Designing a minibinder against the acetylase RimI

The target is ribosomal protein S18 acetylase RimI from Cupriavidus.

Target sequence: MTAIAVPGIALRPVAATDEAFLARLYATTRDAEMLRTGWSETQRASFLAMQFNAQQRAYLAYPDAEFLLMLRHGDAIGRLYLQHNARALRVIDLSLLPEHQNQGIGGRVLAAVLALAGSTGQTVDLHVERHNRARMLYRRLGFRTVQDNGIYRRMVWDGPCSLAEGPAQA

Starting binder sequence: MRIISFFRLPFYIEFSNDDDREAVIRFKDGKLHLKLYENGKPVFSLKAKNVTKDQLLSIFRLLYDFVFPDGGDYDFIFRR

Predicted structure:
Amino acid sequence: MTAIAVPGIALRPVAATDEAFLARLYATTRDAEMLRTGWSETQRASFLAMQFNAQQRAYLAYPDAEFLLMLRHGDAIGRLYLQHNARALRVIDLSLLPEHQNQGIGGRVLAAVLALAGSTGQTVDLHVERHNRARMLYRRLGFRTVQDNGIYRRMVWDGPCSLAEGPAQA
Amino acid sequence: MRIISFFRLPFYIEFSNDDDREAVIRFKDGKLHLKLYENGKPVFSLKAKNVTKDQLLSIFRLLYDFVFPDGGDYDFIFRR
């Protein structure tokens, strides 16, 4: 059940007809990493196709998962994949096409996910690449790092912040 | 163990989630052999030479995502 509301952004379940968009979206999230491999264009294309299919199979195997397409003015702009369990929401993937990034959309969507989790007494967790700039956004929203394996950080939000570091009301 | 240490010495690394996916990397003298498996079947392989440290770091991240797409629990095997 999708209880997440973000002004100007529609969320709906992913359908089979969205696969081409999702493959394109995935490729955009990997552009910089793929170029840094030094692989040929053919090798990169082959790897991306294999990787997208493998990721899709892994995500579809998650129990109690919700796979949402993000739309703006009727156009697909990104995806939000969640896994629900009794005590936690996992953000499996939150990504946007490059032309829709840096407009606060990702932050507002994630804030709405946190609001939902807070209303049900749940935590939220995710994994972020160790040097990914999105880590700063997650910290501002109240996530803390609980595990770091040198490649990825697992970050957890435990509910609304109660620390005195807030505005004068702390 | 840091990636920088791996780059200067021959190494063998295996990422495995035990059931579904495995990535095997062998690296020596700037040459990389990579094999990926899903359910015991090969799904990708690559040989590259003159691989730099930055290229190797990017490759490691991509392979980690293949094996652990949700970033959950993982096995990390390093051998020399």

Every structure and binding outcome described here is a computational prediction, not a measurement.

The first design changes the binder with Leu46Gln, Arg61Asn and Pro69Val. Leu46 rests against the target's Trp39 and Gln43, Arg61 lies near its like-charged Arg36, and Pro69 touches its Ala58. Set against the start, this variant is a weaker predicted binder. It has no reliable docked position, so contacts cannot explain the loss.

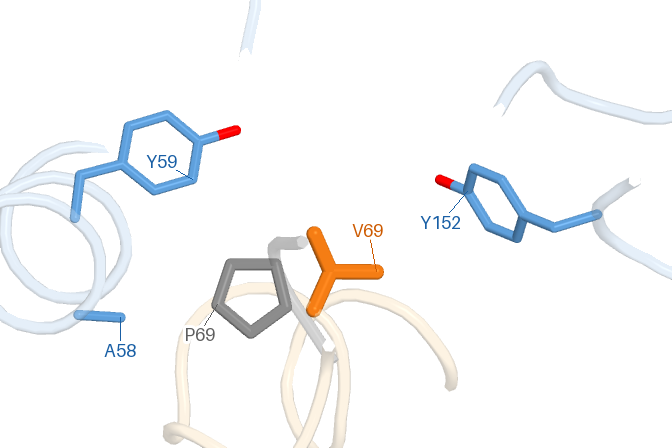
Pro69Val, with the old side chain in gray, the new one in orange, and target residues Ala58, Tyr59 and Tyr152 in blue. Here and below, any dashes link polar atoms that lie close in one sampled model; the text goes by what most predictions agree on, which may be fewer bonds.

Arg61Lys revisits the binder's helix position beside target Arg36. Once it is made, the predicted interaction is strengthened, and this becomes the running best. Lys61 forms salt bridges with the target's Glu33 and Glu129, packs against Ile151 and hydrogen-bonds to Tyr152. Pairing with these acids probably outweighs repulsion from nearby target Arg30.

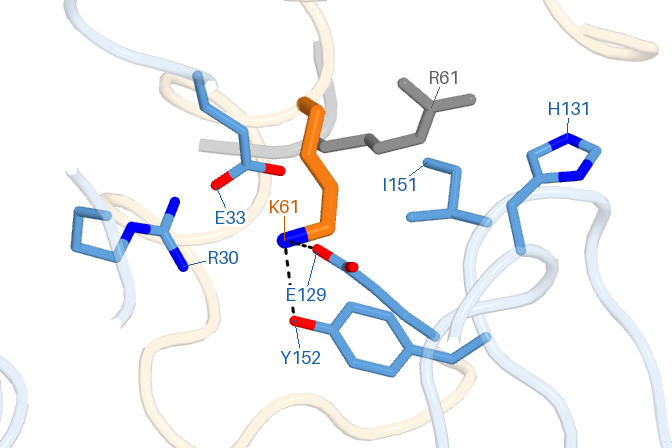
Arg61Lys with target Arg30, Glu33, Glu129, Ile151 and Tyr152.

Asp70Thr alters a binder loop residue that touches the target's Tyr59 and Tyr62 and hydrogen-bonds to the latter. The computed outcome is an improvement, and Thr70 is kept. It retains only the packing on Tyr62, while the binder's Arg21 and Gly72 gain hydrogen bonds elsewhere. The local contacts do not explain the gain, though burying a neutral group may cost less than burying a charge.

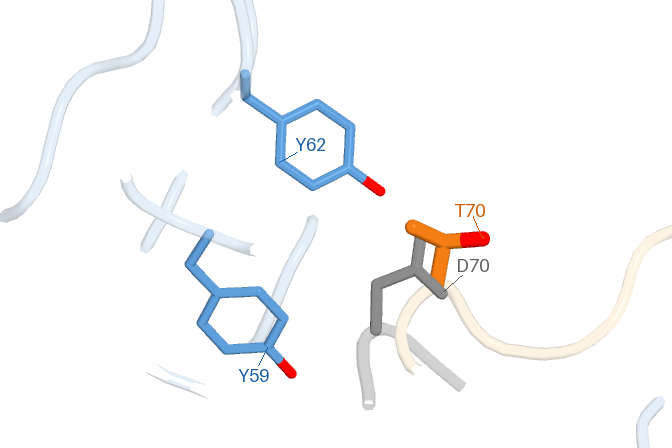
Asp70Thr with target Tyr59 and Tyr62.

Arg21Leu replaces a binder strand residue that packs on target Ala54 and hydrogen-bonds to its backbone, close to the like-charged Arg57. Incorporating it is expected to reduce affinity, so Arg21 stays. Leucine only grazes those target residues, suggesting that arginine's reach is worth the repulsion.

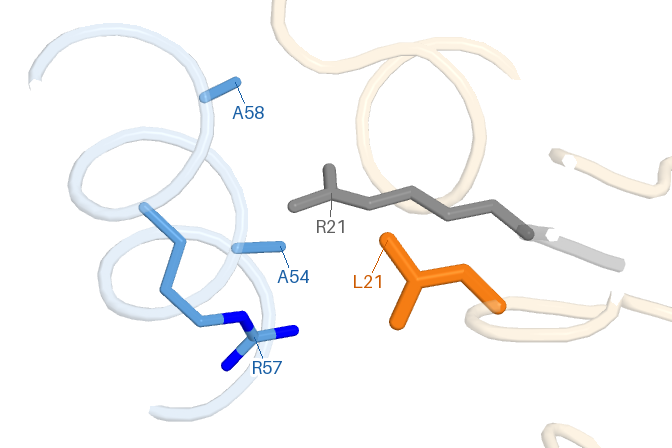
Arg21Leu with target Ala54, Arg57 and Ala58.

Next come Ala48Lys, Tyr64Phe and Gly72Glu. Ala48 brushes target Trp39, Tyr64 packs on target Ile151 and Tyr152, and both Tyr64 and the Gly72 backbone hydrogen-bond to target Asn149. The variant is predicted to bind more weakly than the running best and is dropped. Lys48 reaches the backbone of target Gly38, but both bonds to Asn149 vanish, along with another from the binder's Tyr74. Loosening that patch may be the cost.

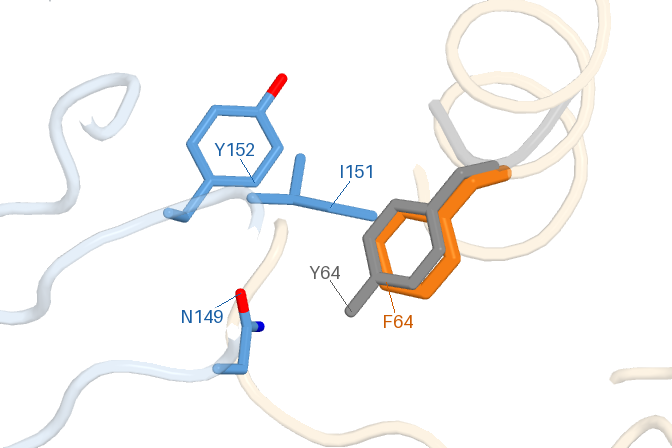
Tyr64Phe with target Asn149, Ile151 and Tyr152.

Another design combines Arg21Ala, Leu46Gly and Ile59Trp. Arg21 holds the target's Ala54, Leu46 covers its Trp39 and Gln43, and Ile59 meets its Thr37 and Trp39. Once these are made, the modelled interaction is severely undermined, and none is kept. Ala21 and Gly46 lose nearly all contact, Trp59 keeps the same partners, and the binder shifts. Removing two supports while enlarging a third probably spoils the fit.

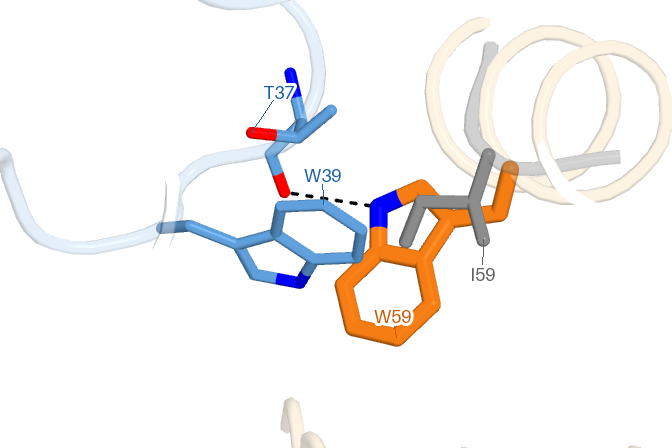
Ile59Trp with target Thr37 and Trp39.

Glu38Trp, Ser58Tyr and Phe66His follow. Glu38 forms a salt bridge with target Arg57, Ser58 touches target Arg36, and Phe66 packs on target Met50 and Ala54. The predicted outcome is a large loss, leaving the running best unchanged. The binder moves: Trp38 trades the salt bridge for packing, Tyr58 hydrogen-bonds to Arg36, and His66 leaves Met50 for target Gln51. New hydrogen bonds apparently cannot make up for the lost charge pair and nonpolar cover.

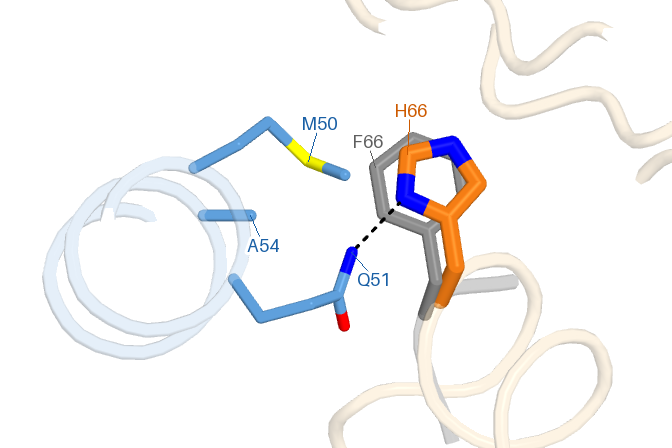
Phe66His with target Met50, Gln51 and Ala54.

Phe66Leu changes only the binder's ring over target Met50 and Ala54. Incorporating it is predicted to lower affinity, so it is discarded. Leu66 touches the target's Phe47, Met50 and Gln51, but the binder's Val43 and Phe44 each lose a contact. A smaller side chain may fill this largely nonpolar patch less well.

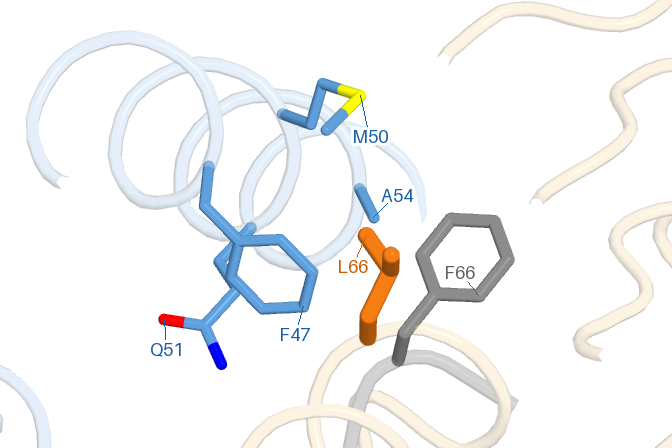
Phe66Leu with target Phe47, Met50, Gln51 and Ala54.

Arg21Lys, Leu46Glu and Asp65Arg arrive together. Arg21 contacts target Ala54, and Leu46 target Trp39 and Gln43. Asp65 pairs with the target's Arg30 and hydrogen-bonds to its Tyr152, but sits near its acidic Glu33 and Glu129. This variant is a weaker binder in the prediction and is set aside. In a shifted pose, Lys21 scarcely reaches Ala54 and Glu46 hydrogen-bonds to Gln43. Arg65 pairs with both acids while the binder's Lys61 loses Glu33, so the two positive groups may compete.

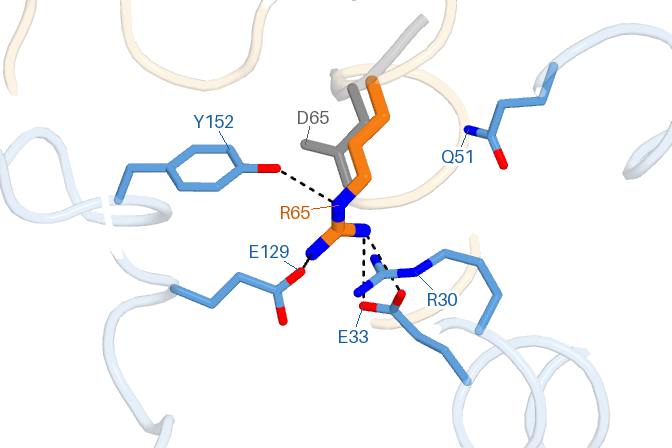
Asp65Arg with target Arg30, Glu33, Glu129 and Tyr152.

Asp54Glu, Ser58Ile and Phe66Trp all lie on the binder's helix. Asp54 has no lasting contact, Ser58 touches target Arg36, and Phe66 covers target Met50 and Ala54. Once they are made, the computed interaction is strengthened, and all three enter the running best. Glu54 remains out of contact, Ile58 adds target Glu33, and Trp66 meets target Phe47, Met50 and Gln51. Leu66 had those same partners, so greater nonpolar bulk may matter, though no change is isolated.

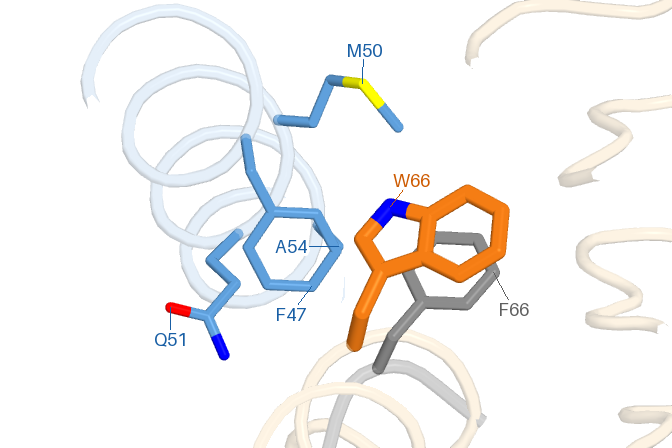
Phe66Trp with target Phe47, Met50, Gln51 and Ala54.

The next design carries Glu38Arg, Tyr64Phe and Gly72Glu. Glu38 pairs with the target's Arg57, Tyr64 contacts its Asn149, Ile151 and Tyr152, and Gly72 only skims the surface. The expected outcome is a loss, and nothing carries forward. Phe64 keeps only Ile151, and Glu72 takes over a salt bridge to target Arg90 from the binder's Asp73. Arg38 turns attraction to Arg57 into repulsion, a plausible cause.

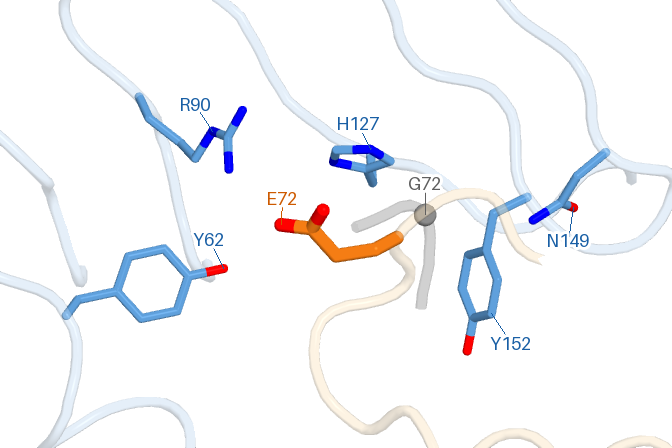
Gly72Glu with target Tyr62, Arg90, His127 and Asn149.

Arg21Leu and Tyr64Phe now join Lys61Arg. Arg21 rests on target Ala54, Tyr64 hydrogen-bonds to target Asn149, and Lys61 bridges target Glu33 and Glu129. Incorporating these is predicted to reduce affinity, so they are dropped. Leu21 again makes little contact, Phe64 lacks the hydrogen bond, and Arg61 keeps only the Glu129 bridge, though it bonds to target Tyr152. The changes at 21 and 61 each go against an earlier single-change result, so both may contribute.

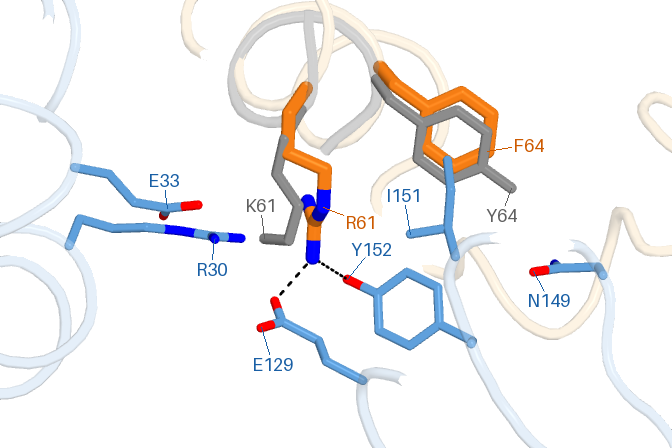
Lys61Arg and Tyr64Phe with target Glu33, Glu129, Asn149 and Tyr152.

Ala48Lys alone replaces a binder strand residue that now has no consistent target contact. Set against the running best, the variant is an equivalent predicted binder and is not adopted. Lys48 touches target Gly38 and hydrogen-bonds to its backbone. At the interface edge, such a bond may merely replace one with water.

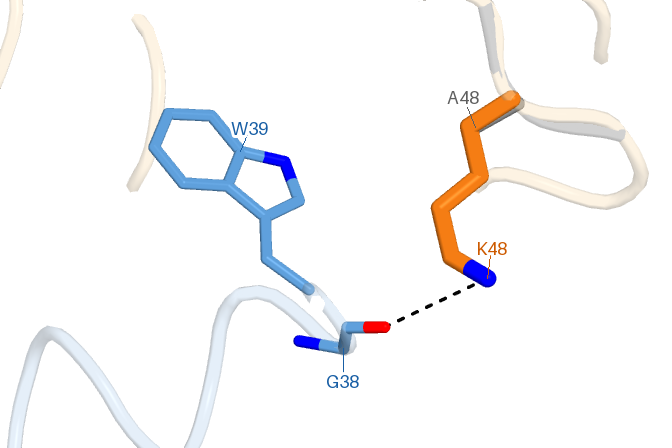
Ala48Lys with target Gly38 and Trp39.

Phe44Glu, Ile58Asn and Ile59Leu are combined next. Phe44 packs on the target's Gln43, Phe47 and Met50, Ile58 on its Glu33 and Arg36, and Ile59 on its Thr37 and Trp39. Once these are made, the predicted interaction is greatly undermined, and all are rejected. Glu44 hydrogen-bonds to target Ser46 but loses Phe47, Asn58 adds hydrogen bonds, and Leu59 loses Thr37. Polar bonds seem a poor exchange for this nonpolar packing.

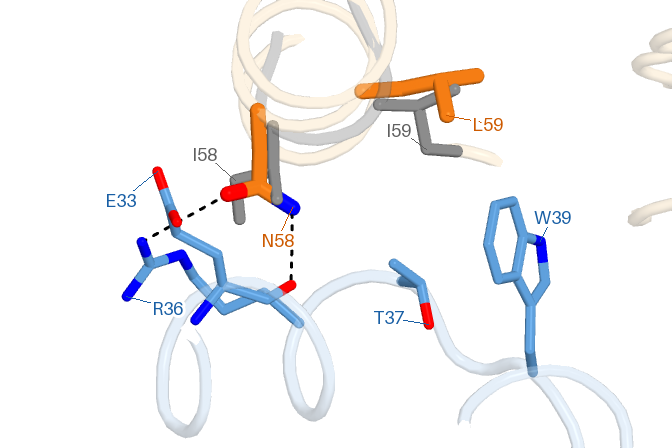
Ile58Asn and Ile59Leu with target Glu33, Arg36, Thr37 and Trp39.

Tyr64Phe and Gly72Glu return with Asp65Ile. Tyr64 contacts target Asn149, Ile151 and Tyr152, Gly72 touches little, and Asp65 pairs with target Arg30 beside the like-charged Glu129. The modelled outcome is an improvement, giving a new running best. Phe64 packs on Ile151, Ile65 makes only glancing contacts, and Glu72 bonds to the target's Tyr62 and Arg90. The changes at 64 and 72 fared worse with other partners, so removing the acid near Glu129 may be what helps, though it is never tested alone.

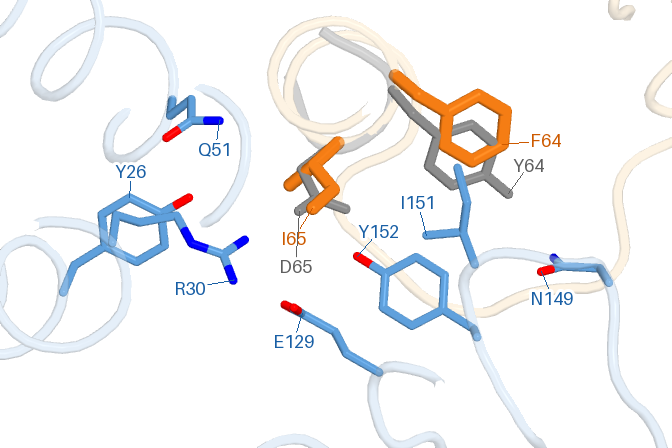
Asp65Ile and Tyr64Phe with target Arg30, Glu129, Ile151 and Tyr152.

Leu46Arg, Lys61Phe and Leu63Ile follow. Leu46 lies on the target's Trp39 and Gln43, Lys61 bridges its Glu33 and Glu129, and Leu63 touches its Phe47. Incorporating them is expected to leave affinity about the same, so the running best stands. Arg46 adds a hydrogen bond to Gln43, Phe61 packs on Glu33, and Ile63 keeps Phe47. The salt bridges are dispensable here, perhaps offset by new packing from the binder's Tyr74.

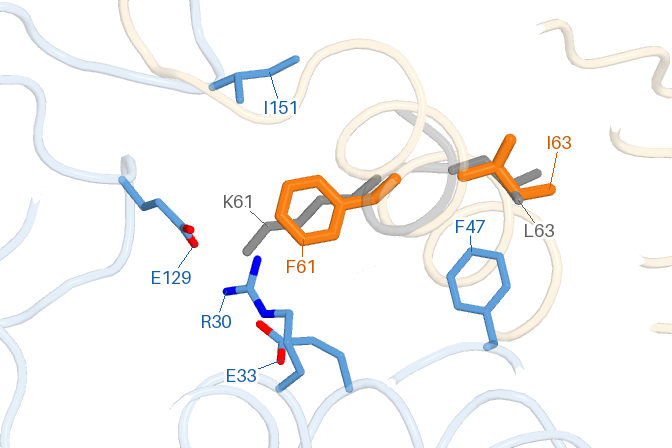
Lys61Phe and Leu63Ile with target Glu33, Phe47 and Glu129.

Another design makes Leu46Tyr, Ile59Glu and Phe68Tyr. Leu46 and Ile59 both pack on target Trp39, while Phe68 brushes target Tyr152. The variant is predicted to bind about as well as the running best and is not kept. Tyr46 and Glu59 hydrogen-bond to the backbone of target Gly38, Glu59 also to Trp39, and the Tyr68 backbone to Tyr152. Polarity seems tolerated here when packing on Trp39 survives.

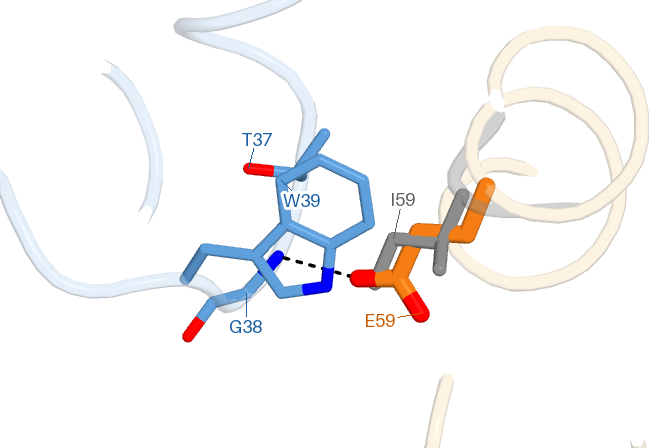
Ile59Glu with target Thr37, Gly38 and Trp39.

The overall best design carries Asp54Glu, Ser58Ile, Arg61Lys, Tyr64Phe, Asp65Ile, Phe66Trp, Asp70Thr and Gly72Glu. It is predicted to bind far better than the start, with a confidently modelled interface.

Final binder sequence: MRIISFFRLPFYIEFSNDDDREAVIRFKDGKLHLKLYENGKPVFSLKAKNVTKEQLLIIFKLLFIWVFPTGEDYDFIFRR

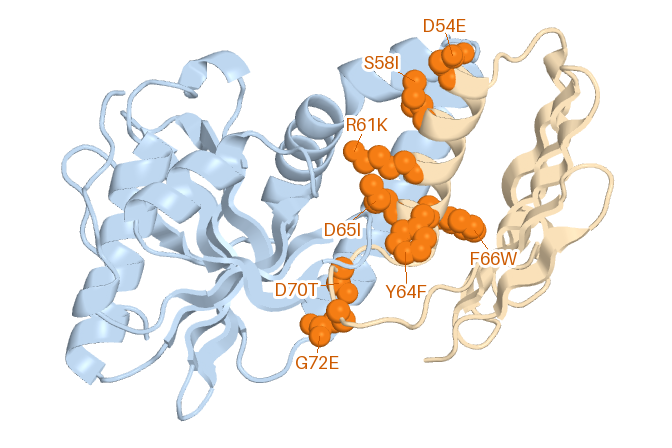
The whole final complex, with the target pale blue, the binder pale orange, and side chains that differ from the start as orange spheres.

The predictions favor a nonpolar core over the target's Trp39, Phe47 and Met50, supplied by binder Leu34, Leu36, Val43, Phe44, Leu62, Leu63 and a large aromatic at 66. Binder positions 46 and 59 need enough side chain to cover Trp39 but can accept polar groups, and isoleucine at 58 suits the surface of target Glu33 and Arg36. Around this core, the predictions favor binder Arg21 reaching target Ala54, Lys61 rather than arginine beside target Glu33 and Glu129, and Thr70 against target Tyr62. Phe64, an uncharged residue at 65 and Glu72 facing target Arg90 are supported only as a set.

The predictions argue against shrinking binder positions 21 or 66 and, less certainly because other changes came along, against glycine at 46, an acid at 44, or a positive charge at 38 or 65. Extra hydrogen bonds at the rim bring little predicted benefit, especially when they cost core packing.